Mutations in a minibinder against a bacterial amino acid racemase

Target, a bacterial amino acid racemase: MPVSAASSTNCKQRKRGSAVRRFGLIGGLSWHSTVGYYTTLNQRVNERYGDNTNPPLRLVSLNQKQIHDLQRADDWDAIADILIEAARELQALGVEGMALCANTPHKVFEPLSRAVACPIIHIADAIGAPLAQAGLHKVGLLGTRFTMSQDFIKGRLLAQHQLQTLVPDAHEQQEMQERIYNELVVGAFNASTRAFCLEMIDSLAKQGAEAVILGCTELPLLLQGVSSPIPLVDSLQCHCEAIARYIMQEAD

Starting binder, 68 residues: MRLVRRDSKYPRVTYAIYDTGDPPRALVVFAAPGVSLPLYGPGPDADERTRRRAERRFDRIARRLARR

A model of the two together, with the target as the first chain:
């Protein structure tokens, strides 16, 4: 009988030996978000097991310019081919699961998922499952215009988790896009932009949103220390929680 | 990261509020069987009314997790 299920002497501190899963990351889109995934996953596993323990990760880091050029050309078949190649490389390295370290590539999740045998942990499921289990039915989403306007996140939240997703109007989406690319990605966290985001959050709350999903990594930095009328959900943190639980084989 | 408060009012459901330090953020982590839900709460400088309102929301979330 394996001791891992019944070790009473230090089960919180006991290393899970060979119980951890090798996990693949498809990153580079951007490398900034990928650093966040790498950091968060190492922290979660190290906190769980201690003794400087790390998850057994494999990373394929893609060229963001190549993907962006194809996106501008609306060539999602070519994007899918690149992602499938990366997923197959990770599969050949013996990963037991993988994830996309960015929102945009989830648009081609279905062909990617069909191309490999191991599960791909979808960010919308990682967000949606715990929110739905907590009894939420309506949530807001802030992020880039692509994230807020496309259905690959919102549609999956609705179809798989019965979560209705509210976004700002088209004018507000455009202004958010401009603030992100002109200010946030270069580290400028202006008070006027923070106020604009809080106004959008308040509006979403008045429409019945019970939480707001922060769909880009700069928004938690912009909104640090603020008093939001409803909880803020960091999409990267949720994704990494699901990934870390999978790596550590944590059953309920 | 520094633990500010923990609540375990409901069986098999906990949530903890952490001050993340630098940058300072209120990270609220709900834990229940099969669920780990990280949320951002009001910042450490929030006034008492804002804090109490947020805690009522956190309690509602914890209660719903316990009843599922």
């Amino acid at each position: 009988m394996p001791v891992s299920a019944a070790s009473s002497t230090n089960c919180k501190q006991r290393k899970r030996g060979s119980a951890v899963r090798r996990f693949g990351l498809i990153g580079g889109l951007s490398w900034h978000s990928t650093v966040g995934y790498y950091t968060t996953l190492n922290q979660r596993v190290n906190e769980r097991y201690g003794d400087n323990t790390n998850p057994p990760l494999r990373l394929v880091s893609l060229n963001q310019k190549q993907i962006h050029d194809l996106q501008r050309a609306d060539d999602w078949d070519a994007i899918a081919d690149i992602l499938i190649e990366a997923a197959r490389e990770l599969q050949a390295l013996g990963v037991e699961g993988m994830a996309l370290c960015a929102n945009t590539p989830h648009k081609v999740f279905e062909p990617l998922s069909r191309a490999v045998a191991c599960p791909i942990i979808h960010i919308a499921d990682a967000i949606g499952a715990p929110l739905a289990q907590a009894g939420l039915h309506k949530v807001g989403l802030l992020g880039t215009r692509f994230t807020m306007s496309q259905d690959f996140i919102k549609g999956r939240l609705l179809a798989q988790h019965q979560l209705q997703t509210l976004v700002p109007d088209a004018h507000e989406q455009q202004e958010m896009q401009e603030r992100i690319y002109n200010e946030l990605v270069v580290g400028a966290f202006n008070a006027s932009t923070r106020a604009f985001c809080l106004e959008m959050i308040d509006s979403l709350a008045k429409q019945g949103a019970e939480a707001v999903i922060l769909g880009c990594t700069e928004l938690p930095l912009l909104l640090q220390g603020v008093s939001s009328p409803i909880p803020l959900v960091d999409s990267l943190q949720c994704h990494c929680e699901a990934i870390a639980r999978y790596i550590m084989q944590e059953a309920d | 990261m520094r633990l500010v408060r923990r609540d375990s009012k409901y069986p098999r459901v906990t949530y903890a509020i952490y001050d993340t330090g630098d940058p300072p953020r209120a990270l609220v982590v709900f834990a229940a069987p099969g669920v780990s839900l990280p949320l951002y709460g009001p910042g450490p400088d929030a006034d008492e009314r804002t804090r109490r309102r947020a805690e009522r929301r956190f309690d509602r979330i914890a209660r719903r997790l316990a009843r599922r």

The site centres on a target strand carrying Leu232, Val233 and Asp234. Around it lie a helical stretch from Ala129 to Ala134, a helix bearing Gln237, Glu241 and Arg245, and a loop from Gln224 to Pro231. The starting binder lays its fourth strand across this surface, with Tyr40 pairing backbone to backbone with target Leu232, and its helix reaches target Gln133, Ala134 and Pro229. Every structure and binding effect here comes from structure prediction, so each is a plausible estimate and none is a measurement. Mutations are made on the working design, the best so far, which at first is the starting binder.

1. Carrying G34E, the binder is predicted to attach to the target with about equal firmness. Binder Gly34 sits in the loop before the fourth strand and hydrogen-bonds through its backbone to target Asp252. Glutamate gives up that bond and only grazes target Gln133 and Arg245. The backbones of binder Ala32 and Pro33 gain hydrogen bonds to target Arg245, while binder Ser36 and Arg68 lose theirs to target Glu241 and Gln133. The gains and losses appear to cancel, and the mutation is not kept.

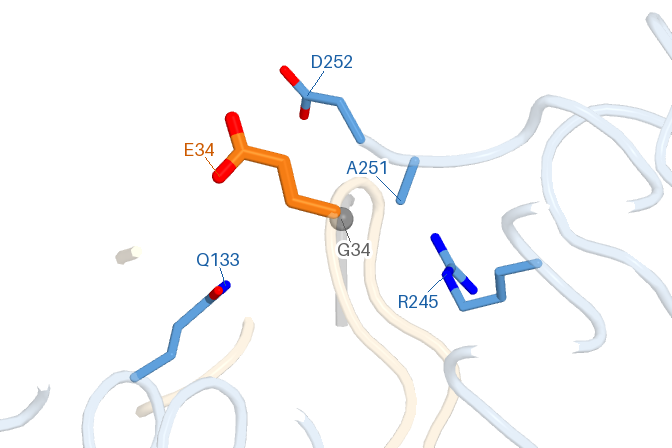
G34E near target Gln133, Arg245, Ala251 and Asp252, with the old residue in gray, the new one in orange and target residues in blue. The close-ups each come from a single predicted structure, whose polar contacts are dashed; only those that persist from model to model count as bonds in the text.

2. Predicted consequence of L37E+R60M: weakened binding. Binder Leu37, on the fourth strand, rests against target Pro130 and Leu131, whereas Arg60, on the binder helix, has no stable partner on the target. The variant cannot be placed reliably, so its contacts are unknown. A carboxylate on a nonpolar patch is a likely cause, although this design does not separate the two mutations. Neither is kept.

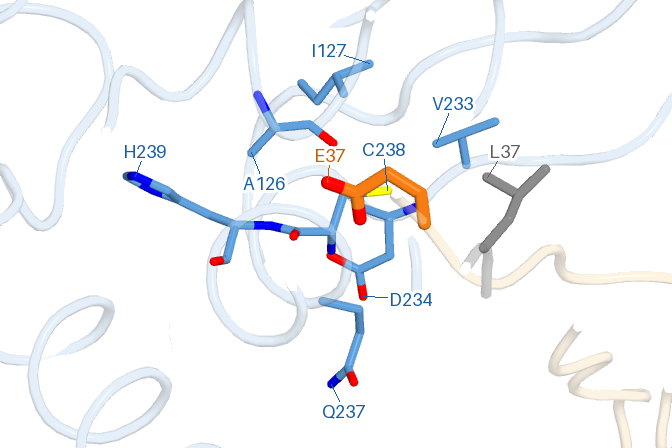
L37E, with the variant laid onto the earlier design's pose, among target residues including Ala126, Ile127, Val233 and Cys238.

3. The binder with A31R is predicted to outbind the working design by a wide margin. Binder Ala31, on the third strand, makes no lasting contact with the target. Arginine reaches across to form salt bridges with target Glu47 and Glu241, and also lies against target Arg44. The neighbouring acids presumably more than offset that close positive charge. Elsewhere, binder Arg6 gains a salt bridge to target Glu47, binder Val29 meets target Glu241, and binder Arg25 hydrogen-bonds to the backbone of target Leu223. A31R enters the working design.

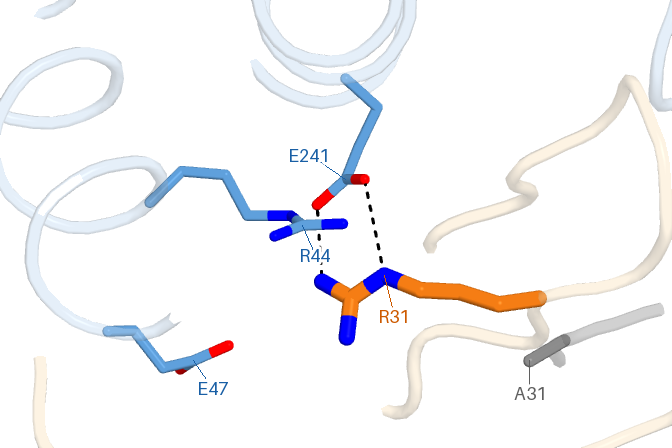
A31R with target Arg44, Glu47 and Glu241.

4. All told, the A32T+G34R variant is expected to bind the target more strongly. Binder Ala32, at the end of the third strand, and Gly34, in the following loop, only skim the target around Arg245. After the change, the backbones of binder Thr32, Pro33 and Arg34 all hydrogen-bond to that arginine, and Arg34 also bonds to target Gln133. Binder Val35 gains packing against target Ala129, while binder Leu39 and Thr50 lose theirs against target Val233 and Ser227. A better-seated loop may explain the gain, though similar backbone bonds bring no net benefit in design 1. Neither mutation can be credited alone, and both are carried forward.

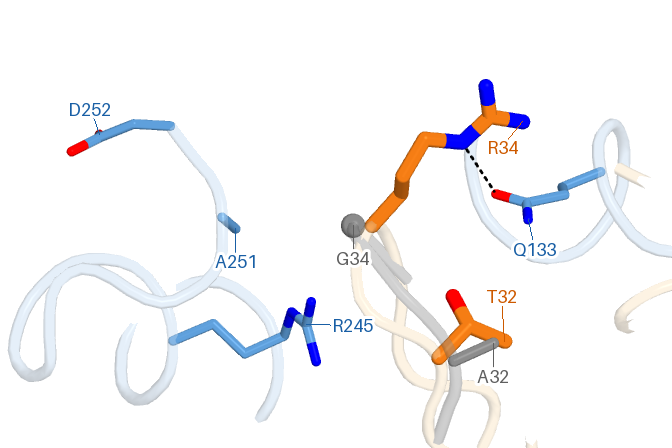
A32T+G34R with target Gln133, Arg245, Ala251 and Asp252.

5. With R57W, the binder is predicted to hold the target more firmly. Arg57, on the binder helix, lies against target Pro229 and hydrogen-bonds to its backbone. Tryptophan instead covers target Ile230 and Pro231, nonpolar residues that probably suit a broad aromatic ring better than a charged group. Binder Leu39 regains target Val233, and binder Thr50 returns to target Ser227, now with a hydrogen bond. R57W joins the working design.

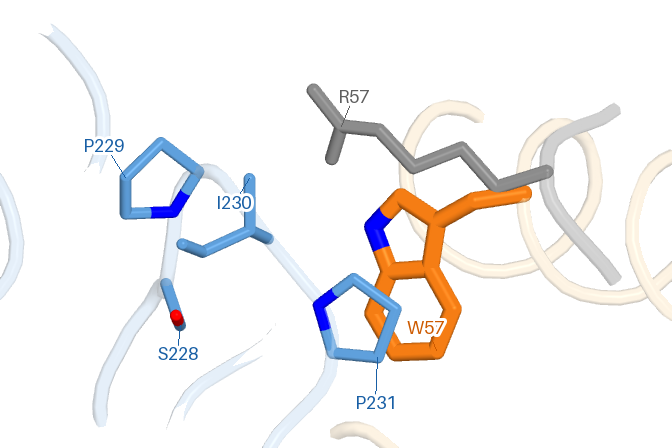
R57W beside target Ser228, Pro229, Ile230 and Pro231.

6. Computed consequence of R68T: essentially preserved binding. In the working design the binder's C-terminal Arg68 only brushes target Gln133, and threonine does the same. Binder Arg25 adds a hydrogen bond to the backbone of target Pro220, with no evident benefit. The terminal side chain seems to contribute little, and the working design keeps Arg68.

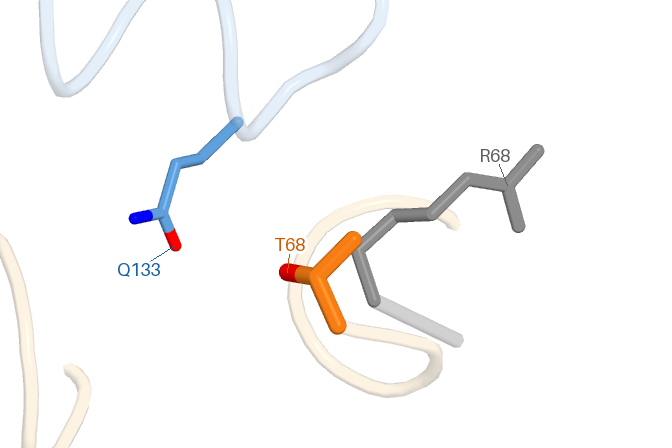
R68T beside target Gln133.

7. The binder with L37F is predicted to fall far short of the working design. Phenylalanine keeps the contacts of binder Leu37 with target Pro130 and Leu131 and extends to target Ala134 and Val233. However, binder Leu39 loses target Val233, binder Tyr40 loses target Leu214, and the salt bridge from binder Arg31 to target Glu47 breaks. The larger ring may wedge the fourth strand out of position, a cost that new contacts between binder Arg53 and target Ser227 and Ser228 apparently do not repay. Leu37 stays.

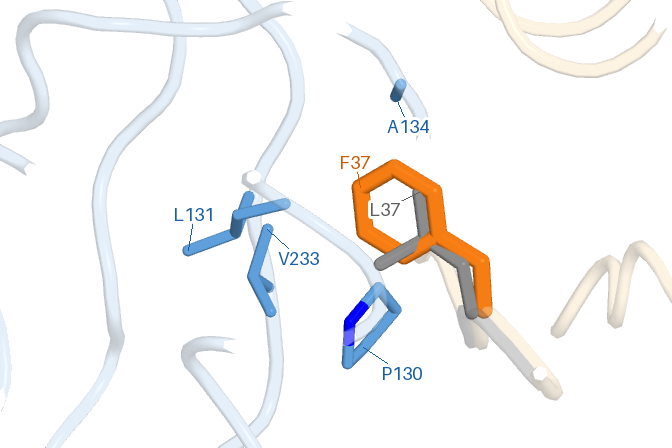
L37F with target Pro130, Leu131, Ala134 and Val233.

8. All told, the T50Q variant is modelled to bind the target much as before. Thr50, on the binder helix, touches target Ser227 and hydrogen-bonds to it. Glutamine keeps the touch without the bond, and binder Leu39 slips off target Val233. New hydrogen bonds may compensate, from the backbone of binder Gly43 to target Ser227 and from binder Arg25 to the backbone of target Val226. The working design is unchanged.

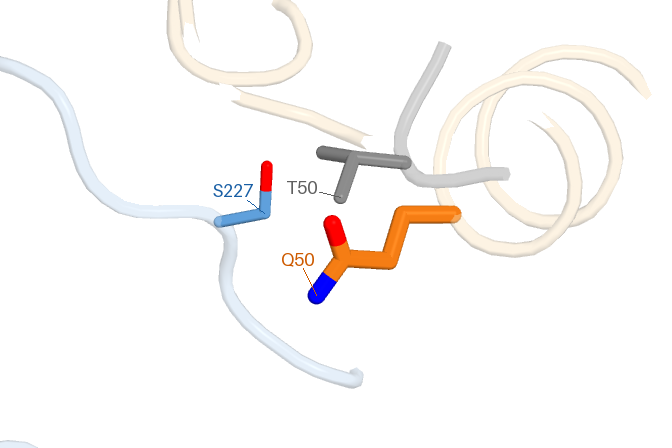
T50Q beside target Ser227.

9. Carrying M1L+R31H, the binder is expected to attach less firmly. Binder Met1 has a backbone hydrogen bond to target Gln43, which Leu1 exchanges for glancing contacts. Histidine at binder position 31, shorter than arginine and mostly neutral, loses the salt bridges to target Glu47 and Glu241 and hardly reaches the surface. Binder Ser36 also loses its hydrogen bond to target Glu241. Given design 3, the missing salt bridges are the likelier cause, but a contribution from M1L cannot be excluded. Both mutations are dropped.

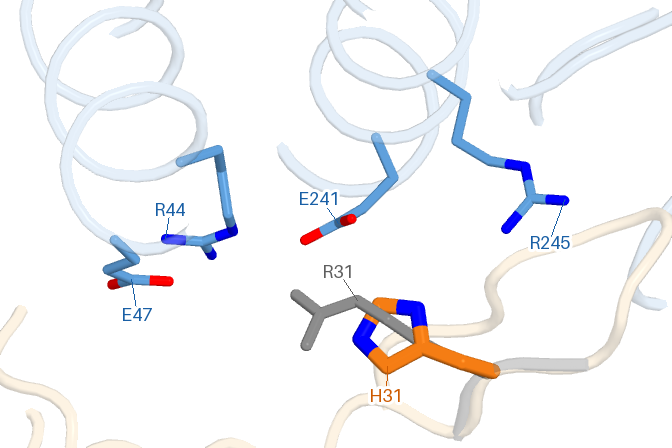
R31H with target Arg44, Glu47, Glu241 and Arg245.

10. Predicted consequence of Y18H: weaker binding. Binder Tyr18, on the second strand, lies against target Glu47 and hydrogen-bonds to it. The smaller histidine makes only marginal contact. Binder Arg6 loses its salt bridge to the same glutamate, and binder Val35 parts from target Ala129. The reach of the tyrosine hydroxyl plausibly helps organise the polar network around target Glu47. Tyr18 is retained.

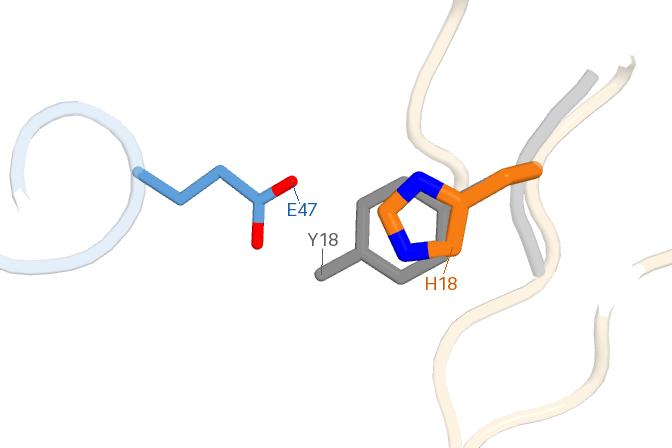
Y18H beside target Glu47.

11. The binder with V29Q is computed to underperform the working design severely. Binder Val29, on the third strand, sits against target Glu241, which glutamine scarcely contacts despite its greater length. Binder Arg6 loses its salt bridge to target Glu47, binder Arg25 its bond to the backbone of target Leu223, and binder Arg31 its packing against target Arg44. Valine is compact and favours strands, so a flexible polar replacement may disturb how this face of the sheet meets the target. The mutation is set aside.

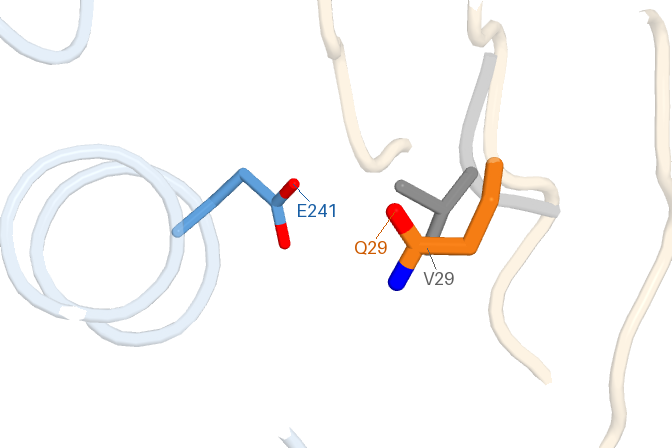
V29Q beside target Glu241.

12. Overall, the L27N variant is predicted to bind the target much more weakly. Binder Leu27, on the same face of the third strand, leans on target Gln237, while the polar asparagine finds no consistent contact. Binder Pro23 comes away from target Leu221 and Gln224, and binder Arg6 from target Glu47. A new salt bridge between binder Arg60 and target Glu210 does not rescue the design. The leucine appears to support packing well beyond its own contact, and it stays.

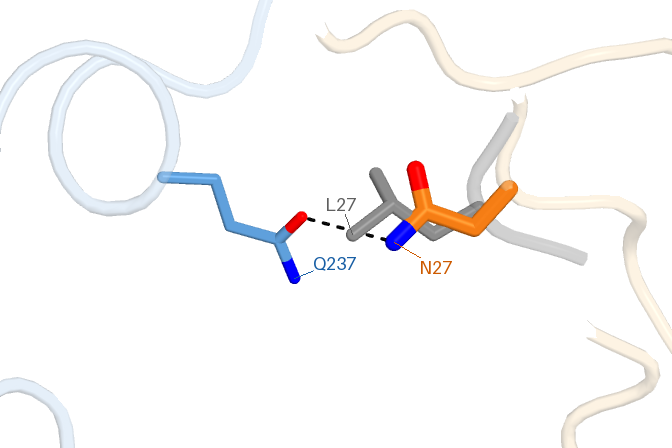
L27N beside target Gln237.

13. With T50L, the binder is modelled to attach less firmly. Leucine still touches target Ser227 but cannot make the side-chain hydrogen bond of binder Thr50, and binder Leu39 loses target Val233. Glutamine in design 8 incurs the same losses without a penalty, so they cannot be the whole explanation. Leucine brings no compensating bonds elsewhere, and this spot beside the target loop may simply prefer a polar residue. Thr50 remains.

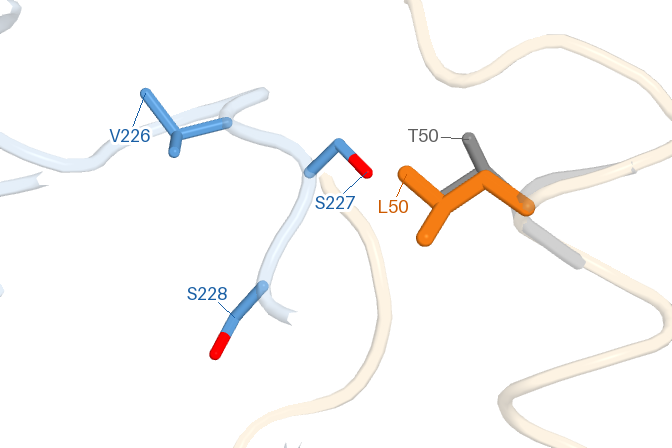
T50L with target Val226, Ser227 and Ser228.

14. Expected consequence of L27V: greatly weakened binding. Valine keeps binder position 27 nonpolar and suits a strand, yet it too fails to hold target Gln237. Binder Pro23 leaves target Gln224, and binder Arg25 and Thr50 lose their hydrogen bonds to target Leu223 and Ser227. Read with design 12, this suggests that the position needs both the reach and the nonpolar bulk of leucine. The mutation is not kept.

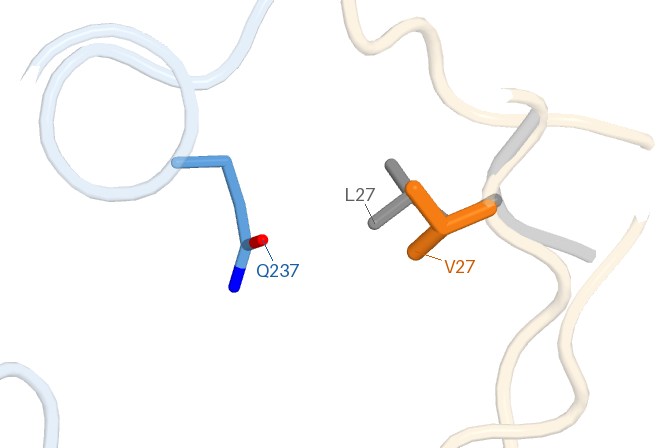
L27V beside target Gln237.

15. The binder with T32D+R34L is predicted to trail the working design by a long way. Binder Thr32 and Arg34 both hydrogen-bond through their backbones to target Arg245. No dependable bound arrangement emerges for the variant, so contacts cannot explain the loss. Aspartate is a poor strand former and leucine puts a greasy group on the loop, so either could upset the local backbone shape. Both mutations are discarded.

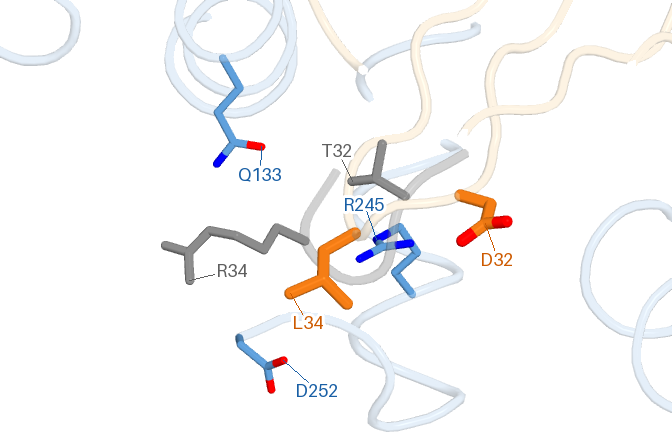
T32D+R34L with target Gln133, Arg245 and Asp252.

16. All told, the V35Q+L37V variant is computed to bind the target far more weakly. On the binder's fourth strand, Val35 covers target Ala129, Pro130 and Gln133, and Leu37 covers target Pro130 and Leu131. The variant's position on the target is too uncertain to assign contacts. Making one side chain polar and shortening the other probably erodes this hydrophobic patch, though their separate shares are unknown. The working design stands.

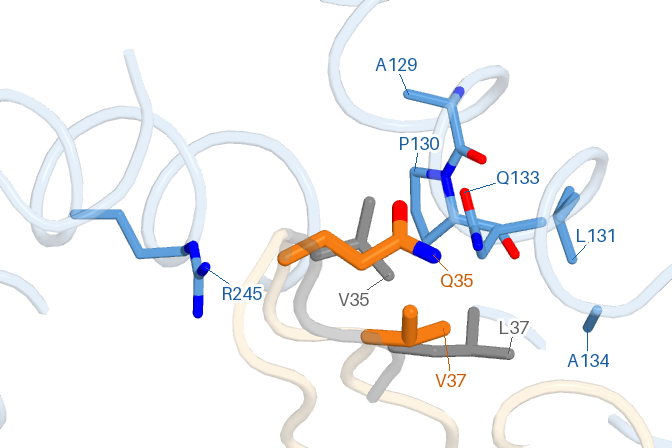
V35Q+L37V, with the variant laid onto the earlier design's pose, near target residues including Ala129, Pro130, Leu131 and Gln133.

17. Carrying R34Q, the binder is predicted to attach about as firmly as before. Glutamine keeps the backbone hydrogen bond from binder position 34 to target Arg245, and no other contact changes. A main-chain bond can survive a change of side chain, and the arginine's charge appears dispensable here. With nothing gained, Arg34 stays.

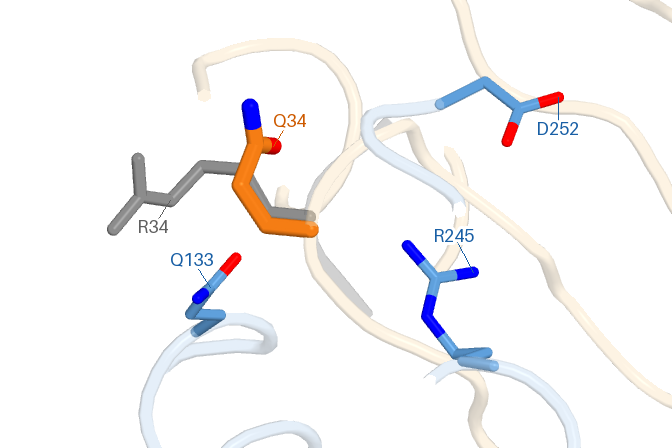
R34Q with target Gln133, Arg245 and Asp252.

18. The binder with P24L is predicted to outbind the working design. Binder Pro24, in the loop before the third strand, has a backbone hydrogen bond to target Gln224. Leucine instead settles against target Gly225, while binder Asp22 packs against target Gln224 and hydrogen-bonds to the Gly225 backbone. Binder Pro23 gives up target Leu221 and Gln224, and binder Arg31 no longer packs against target Arg44. Removing a rigid proline may let the loop refit, with leucine covering the backbone that glycine leaves exposed. P24L is kept.

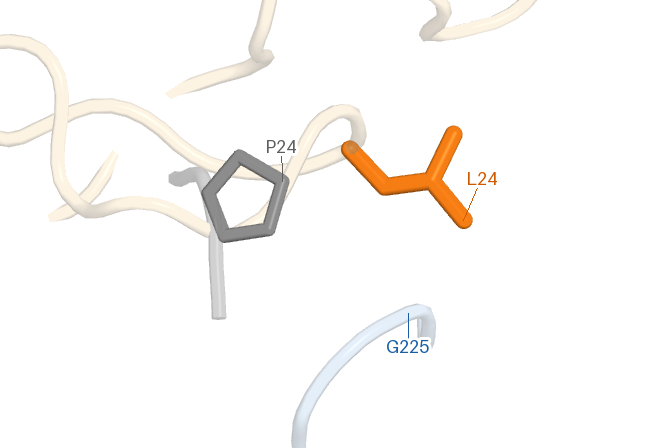
P24L beside target Gly225, with the old binder laid onto the new pose.

The best design overall is design 18, which carries P24L+A31R+A32T+G34R+R57W. It is predicted to bind far better than the starting binder, and its interface is modelled with confidence.

Final binder: MRLVRRDSKYPRVTYAIYDTGDPLRALVVFRTPRVSLPLYGPGPDADERTRRRAERWFDRIARRLARR

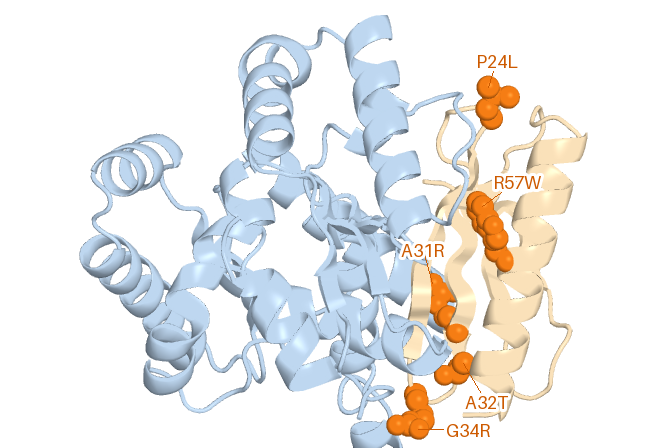
The whole final complex, with the target in pale blue, the binder in pale orange and the side chains that differ from the start as orange spheres.

For this target, the predictions favour a closely fitted, largely nonpolar sheet face. On the binder's fourth strand, Val35 and Leu37 cover the patch around target Pro130, and Tyr40, which is never varied, pairs with target Leu232 and bonds to target Asp234. On the third strand, the favoured residues are leucine at position 27, against target Gln237, and compact valine at 29, against target Glu241. Beside this core, the predictions favour long polar side chains, with binder Arg31 bridging target Glu47 and Glu241, and binder Tyr18 and Arg6 also engaging Glu47.

At the rim, they favour a large aromatic at binder position 57 over target Ile230 and Pro231, leucine in place of proline at binder position 24, and a polar residue at binder position 50. The backbone of binder residues 32 to 34 is best presented to target Arg245, as it is with threonine at 32 and either arginine or glutamine at 34. The single binder changes to avoid, on these predictions, are a bulky ring at 37, a shorter or polar residue at 27, glutamine at 29, histidine at 18 and leucine at 50. Glutamate or valine at 37, glutamine at 35, histidine at 31, and aspartate at 32 with leucine at 34 also look unfavourable, although that evidence comes only from paired mutations.